Tuning a two-helix minibinder against an IS21-like transposase domain protein

Target sequence: MRHYADLQVGLNGCIYLGRDKHHYSVPHIHIGEKSHVIYTRNLVKIYIKGECVAVHSRGYKQGGYTLEKSHLASNTLAFRERSPQYYINRGHRVLTELGQVFECMFATANAPVETFYRGCDGLLNLQRTTDPNLFKKACETALLYQKYRYGFIDGLIKSQCRGIYEIDMNQAPQTFPSHENIRGKNHFK

Starting binder: SQAALERAAGEAFRASVRAQDDVYRVMRENKGKDTKRVRRTLRRLLRRFAAKRARFISLFMQLP

Here is the predicted structure of the unmutated complex.
């Protein structure tokens, strides 16, 4: 029998499945994204935007974490000139607001910086292929909401930033994953 | 020294969980209020969490 849950990926790169009182890792590039979880007796499958991004054996140790090392590791070395400063400088060169997005992105990163480079490349491409005024507005909105990921900004552009105003950023209370002090796939207390 | 590594990884993990708890507590207590003080506090707490998490990941990757 299949069960379903809609869960946000927490700051630690995990979703919390309340029925199990257990955490499951997701590739770190998805931190903050909404997931659709389908689980059976034996498996947990985690979907983001219709794509399966993680599959775990179901864990029942209350408050525990099942961590997949490939979800935590940032990369297969893109051995390049890439660095946070490279992207920040390049962003400021083309648009001040993009430079500020990169600054905030790396200043608030809770994962290895290399995991953000693909998104940075995507944002630079969006800047080149999007109306300049729309792209600037999307970056300003991202700064306001403190959401610096490619997917958020791309979504704003696709929605044409409709209905986005200088409104109080204090939205209705957000539900964040709860967590307990316990072990994961390698069983930490 | 395998046991020492496991103990260090466990301690780092628990420290990261406590740091994450602090971030969520401030977010909950302020319910999305966007004041200069709240932004500064969250930035500091998020940096602490990132540091604790980075240390845990470093140790965890060394475990077999």
């Amino acid at each position: 029998m299949r069960h379903y849950a809609d869960l946000q990926v927490g700051l630690n790169g995990c979703i919390y499945l309340g029925r199990d009182k257990h955490h499951y890792s997701v590739p770190h590039i998805h931190i903050g994204e909404k997931s659709h979880v389908i689980y059976t007796r034996n498996l947990v499958k985690i979907y983001i935007k219709g794509e399966c991004v993680a599959v775990h054996s179901r864990g029942y140790k209350q408050g525990g974490y099942t961590l997949e090392k490939s979800h935590l590791a940032s990369n297969t070395l893109a051995f390049r000139e890439r660095s946070p400063q490279y992207y920040i400088n390049r962003g400021h060169r083309v648009l001040t607001e993009l430079g500020q997005v990169f600054e905030c992105m790396f200043a608030t990163a809770n994962a290895p910086v290399e995991t953000f480079y693909r998104g940075c490349d995507g944002l630079l491409n969006l800047q080149r292929t999007t109306d300049p005024n729309l792209f600037k507005k999307a970056c300003e909105t991202a700064l306001l909401y403190q959401k610096y990921r490619y997917g958020f900004i791309d979504g704003l552009i696709k929605s044409q930033c409709r209905g986005i105003y200088e409104i109080d950023m204090n939205q209705a209370p957000q539900t964040f994953p709860s967590h307990e002090n316990i072990r994961g796939k390698n069983h930490f207390k | 020294s395998q046991a020492a590594l496991e103990r260090a990884a466990g301690e780092a993990f628990r420290a990261s969980v406590r740091a994450q708890d602090d971030v969520y507590r401030v977010m909950r207590e302020n319910k999305g209020k966007d004041t200069k003080r709240v932004r500064r506090t969250l930035r500091r707490l998020l940096r602490r969490f990132a540091a604790k998490r980075a240390r845990f990941i470093s140790l965890f990757m060394q475990l077999p």

The target is an IS21-like transposase C-terminal domain-containing protein from Bacteroidia, and the binder is a 64-residue pair of helices. The site is mostly loops: target Leu11 and Asn12 lie against both helices, while target Tyr65, Leu67, Lys69 and Leu72 meet helix 1 on one side and the end of helix 2 on the other. All structures and binding changes here are computed, with nothing measured at the bench. Mutations are always in the binder, and each variant is compared with the template, the best design so far.

Pro64Tyr replaces the binder's terminal residue, which only grazes target Lys69. The mutation is predicted to be harmful, and no reliable complex emerges. So faint an original contact does little to explain this.

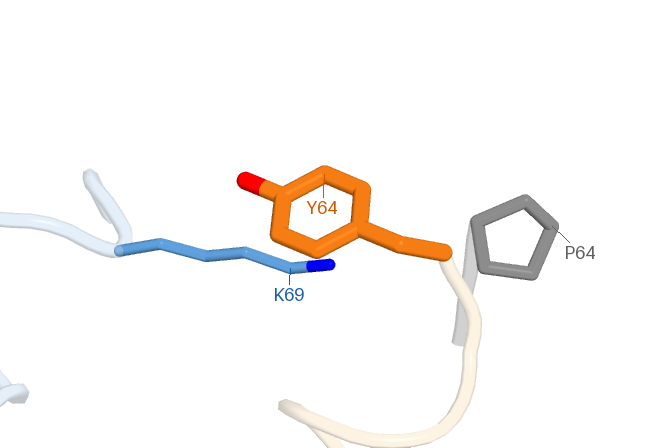
Pro64Tyr beside target Lys69, with the old side chain in gray, the new one in orange and target residues in blue. These views use one predicted model apiece and draw its polar contacts as dashes; the text goes by what most predictions agree on, which may be fewer bonds.

Phe13Glu + Ile57Leu + Phe60Leu alters three hydrophobic residues. Phe13 rests on target Tyr65, Ile57 on Leu72, and Phe60 on Leu67, Lys69 and Leu72. The combination is computed to be unfavorable, leaving the binding mode uncertain. Losing two aromatic rings may be the cause, though no single mutation can be blamed.

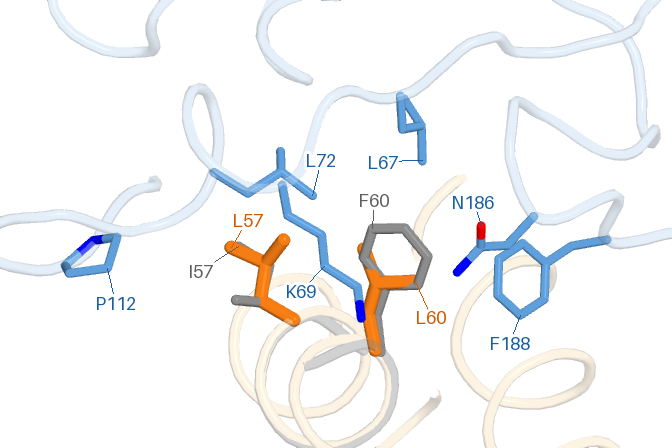
Phe60Leu and Ile57Leu, with target residues including Leu67, Lys69 and Leu72.

Ser16Gln + Ala50Trp + Ser58Tyr enlarges one residue in helix 1 and two in helix 2, none in steady contact with the target. This is predicted to be advantageous, and the variant becomes the template. The binder shifts, Trp50 brushes target Leu11, and Met61 leaves target Ala73. Gln16 and Tyr58 make no lasting contact, so the source of the gain is unclear.

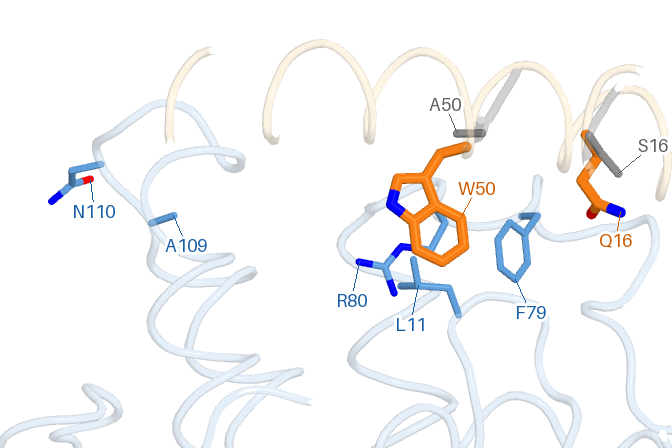
Ala50Trp and Ser16Gln, with target residues including Leu11, Phe79 and Arg80.

Next is Phe13Trp + Ala54Lys + Phe56Gln. In the template, Phe13 touches target Tyr65 and Phe188, Ala54 touches Phe79, and Phe56 touches Leu67 and Phe188. The set is predicted to be severely damaging, and the binder finds no convincing position. Crowding by a larger ring or polar groups at nonpolar contacts could each contribute.

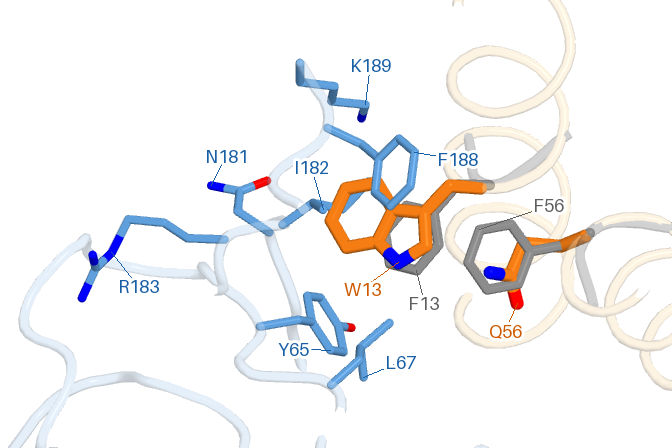
Phe13Trp and Phe56Gln, with target residues including Tyr65, Leu67 and Phe188.

Phe60Tyr adds a hydroxyl to the ring lying against target Leu67, Lys69, Leu72 and Phe188. The prediction is that it helps, and it joins the template. In the adjusted pose, Tyr60 gives up Phe188 but keeps the other contacts and a backbone hydrogen bond to Lys69. A ring with a polar tip may suit this partly exposed loop, although no new bond accounts for the gain.

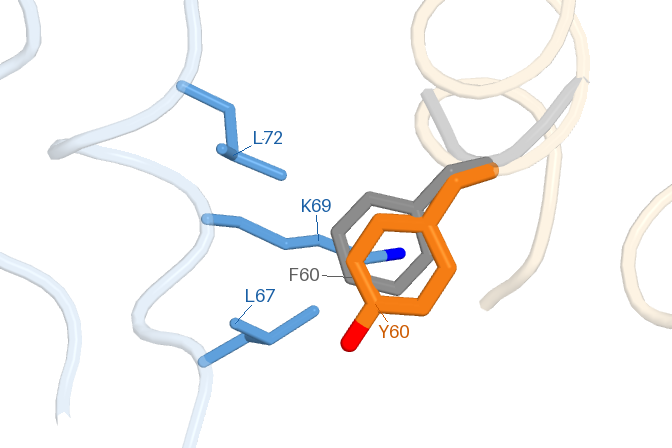
Phe60Tyr with target Leu67, Lys69 and Leu72.

Gly10Asp puts an acidic side chain in helix 1, where glycine has no steady partner. It is computed to be favorable and is carried forward. Asp10 forms a salt bridge with target Lys61, and both hydrogen-bonds to and leans on Tyr65, probably anchoring this end of the helix. As the binder resettles, Phe13 reaches target His23, Gln16 reaches Asn12, and Gln20 trades its hydrogen bond to Asn12 for one to the Leu11 backbone. Tyr60 and Pro64 lose their backbone bonds to Lys69.

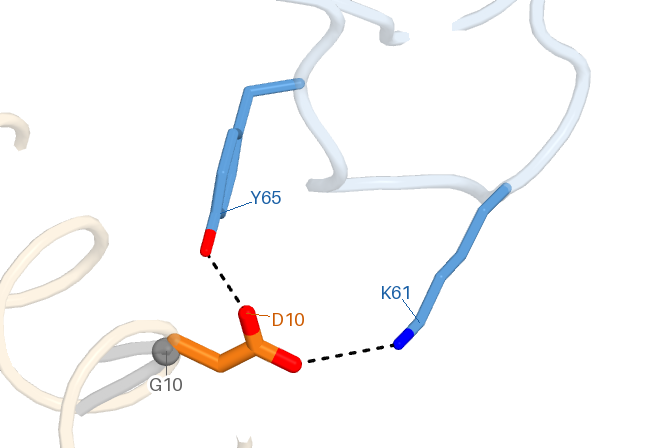
Gly10Asp with target Lys61 and Tyr65.

Tyr60Glu + Leu63Asp + Pro64Tyr rewrites the binder's tail end. Tyr60 now nestles among target Tyr65, Leu67, Lys69 and Leu72 and hydrogen-bonds to the Leu67 backbone. The Leu63 backbone bonds to Lys69, which Pro64 skims. A heavily damaging effect is predicted, with no dependable pose. Acids near a lysine look attractive, but they probably cannot replace the ring's packing. Pro64Tyr, already unfavorable alone, may add to the loss.

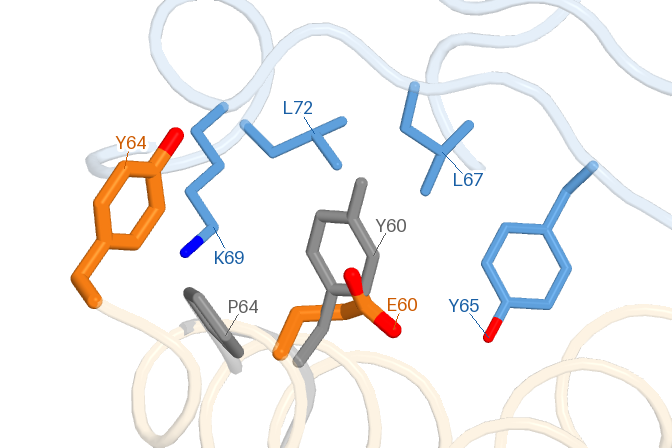
Tyr60Glu and Pro64Tyr with target Tyr65, Leu67, Lys69 and Leu72.

Phe49Ile + Arg53Leu + Pro64Val introduces three aliphatic residues. Phe49 covers target Leu11 and Asn12, Arg53 lies along Asn12 and bonds to its backbone, and Pro64 is just within reach of Lys69. The variant is computed to be strongly unfavorable and does not dock convincingly. Weaker coverage of the Leu11 loop is plausible, but the three effects cannot be separated.

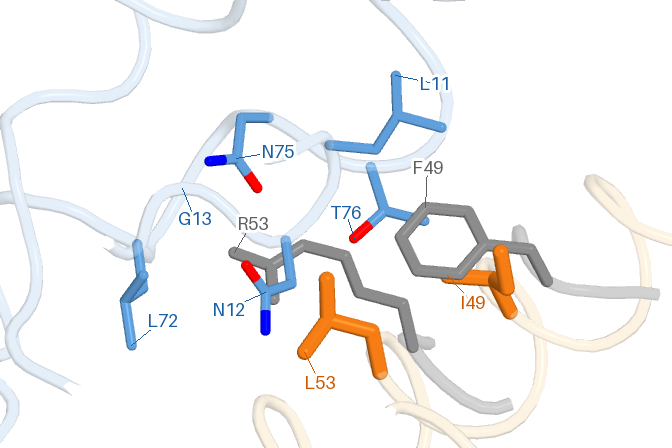
Arg53Leu and Phe49Ile, with target residues including Leu11 and Asn12.

Phe56Gln, on its own this time, replaces a ring that sits against target Tyr65 and Leu67. It is predicted to be very harmful, and the complex becomes ill-defined. A flexible amide is probably a poor partner for this aromatic and aliphatic surface, which may also help explain the earlier triple containing it.

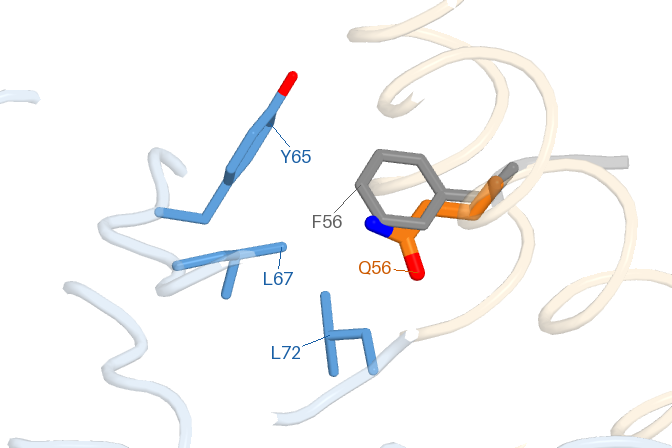
Phe56Gln with target Tyr65, Leu67 and Leu72.

Met27Glu places a charge at a helix 1 position with no regular target contact. It is predicted to be tolerated, with essentially no change, so the template keeps methionine. The pose moves and binder Val17 meets target His23, but Glu27 stays clear of the target, which likely explains the indifference.

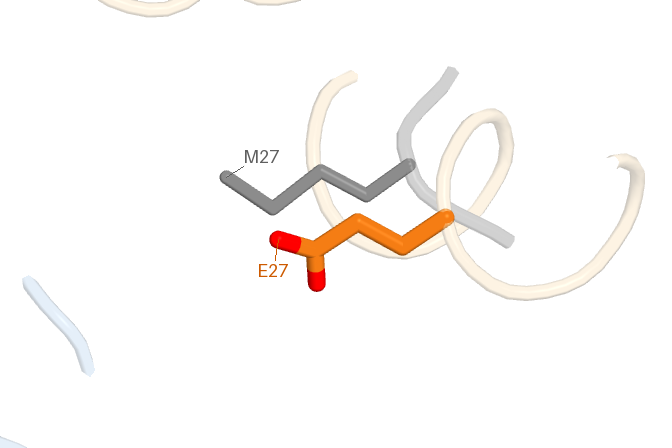
Met27Glu, with no target residue near enough to draw.

Asp10Phe swaps the partner of target Lys61 and Tyr65 for an aromatic ring. The result is computed to be highly unfavorable. Phe10 finds no stable contact, and the Phe13–His23, Gln16–Asn12 and Gln20–Leu11 contacts that arrived with aspartate disappear, while Gln20 bonds to Asn12 again. The carboxylate seems to hold much of helix 1 in place.

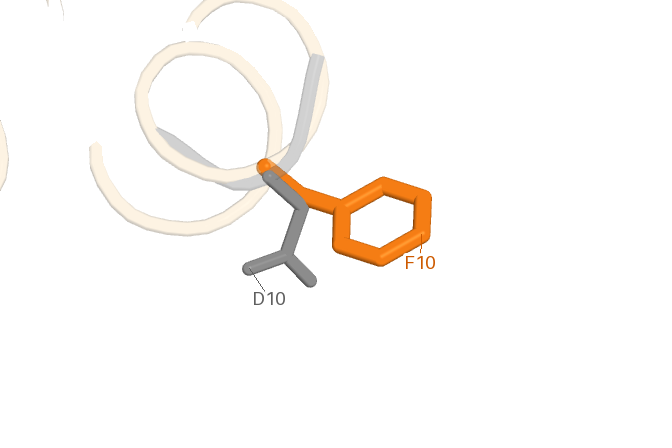
Asp10Phe, with no target residue in range.

Asp10Val tries a small, branched side chain in place of the same link to target Lys61 and Tyr65. The predicted harm is large. Val10 also fails to engage, and the same helix 1 contacts are lost. With glycine, phenylalanine and valine all trailing aspartate, polar chemistry appears to matter more here than size.

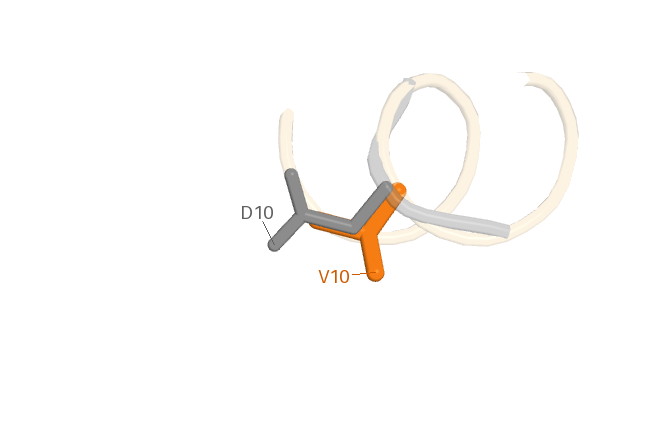
Asp10Val, shown without target residues because none is close.

Arg53Asn shortens the helix 2 residue that lies along target Asn12 and hydrogen-bonds to its backbone. This is predicted to be helpful and enters the template. Asn53 hardly reaches Asn12, but in the shifted complex Gln16 hydrogen-bonds to that residue and Val17 settles on target His23. Removing the long arginine may let helix 1 seat better, so a residue making a hydrogen bond can still be worth replacing.

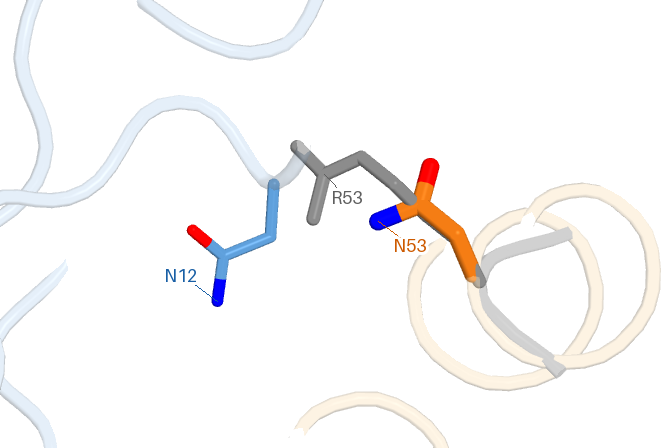
Arg53Asn with target Asn12.

Phe49Asn brings an amide to the position covering target Leu11 and Asn12. It is predicted to be deeply damaging, with no trustworthy pose. Leu11 probably needs a broad nonpolar partner, a reading that also fits the earlier variant containing Phe49Ile.

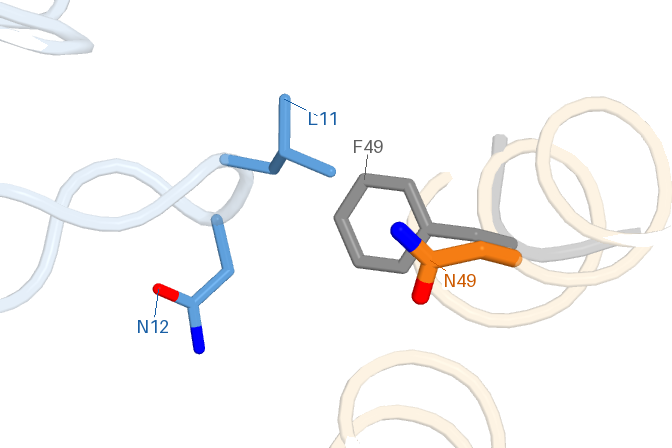
Phe49Asn with target Leu11 and Asn12.

Tyr58Thr trims a helix 2 residue with no consistent target contact. The change is predicted to be harmless but no improvement, and the template stays. Thr58 remains off the interface despite a shift in pose, suggesting that the tyrosine ring is dispensable.

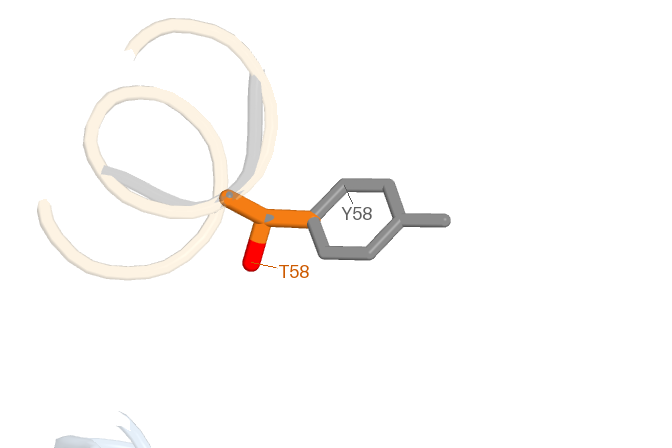
Tyr58Thr, with no target residue close enough to show.

The best design carries Gly10Asp + Ser16Gln + Ala50Trp + Arg53Asn + Ser58Tyr + Phe60Tyr. It is predicted to bind far better than the starting design, through a confidently modelled interface.

Final binder: SQAALERAADEAFRAQVRAQDDVYRVMRENKGKDTKRVRRTLRRLLRRFWAKNARFIYLYMQLP

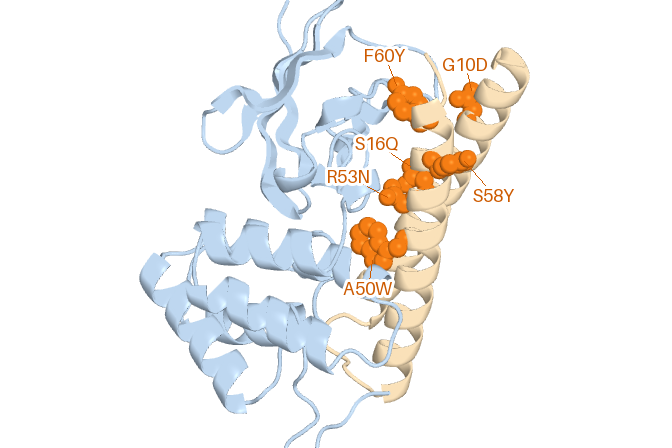
The whole final complex, with the target in pale blue, the binder in pale orange and side chains that differ from the start as orange spheres.

The predictions favor a binder that grips two loop patches. Around target Leu11, they favor Phe49, accompanied by binder Val23, Tyr24 and Trp50, the last also reaching target Arg118. Binder Gln16, Gln20 and Tyr24 supply hydrogen bonds to the Leu11–Asn12 loop, and asparagine does better than arginine at nearby position 53. On the patch running from target Tyr65 to Leu72, the preference is for rings, Phe56 and Tyr60, flanked by Phe13 and Ile57. Binder Phe13 and Val17 also cover target His23.

Position 10 favors aspartate, which keeps its hydrogen bond to target Tyr65 in the final model, although the Lys61 salt bridge is no longer a steady feature. The predictions argue against hydrophobic residues at position 10, amides at 49 or 56, and tyrosine at 64. Positions 27 and 58 lie off the interface and accept the substitutions tried.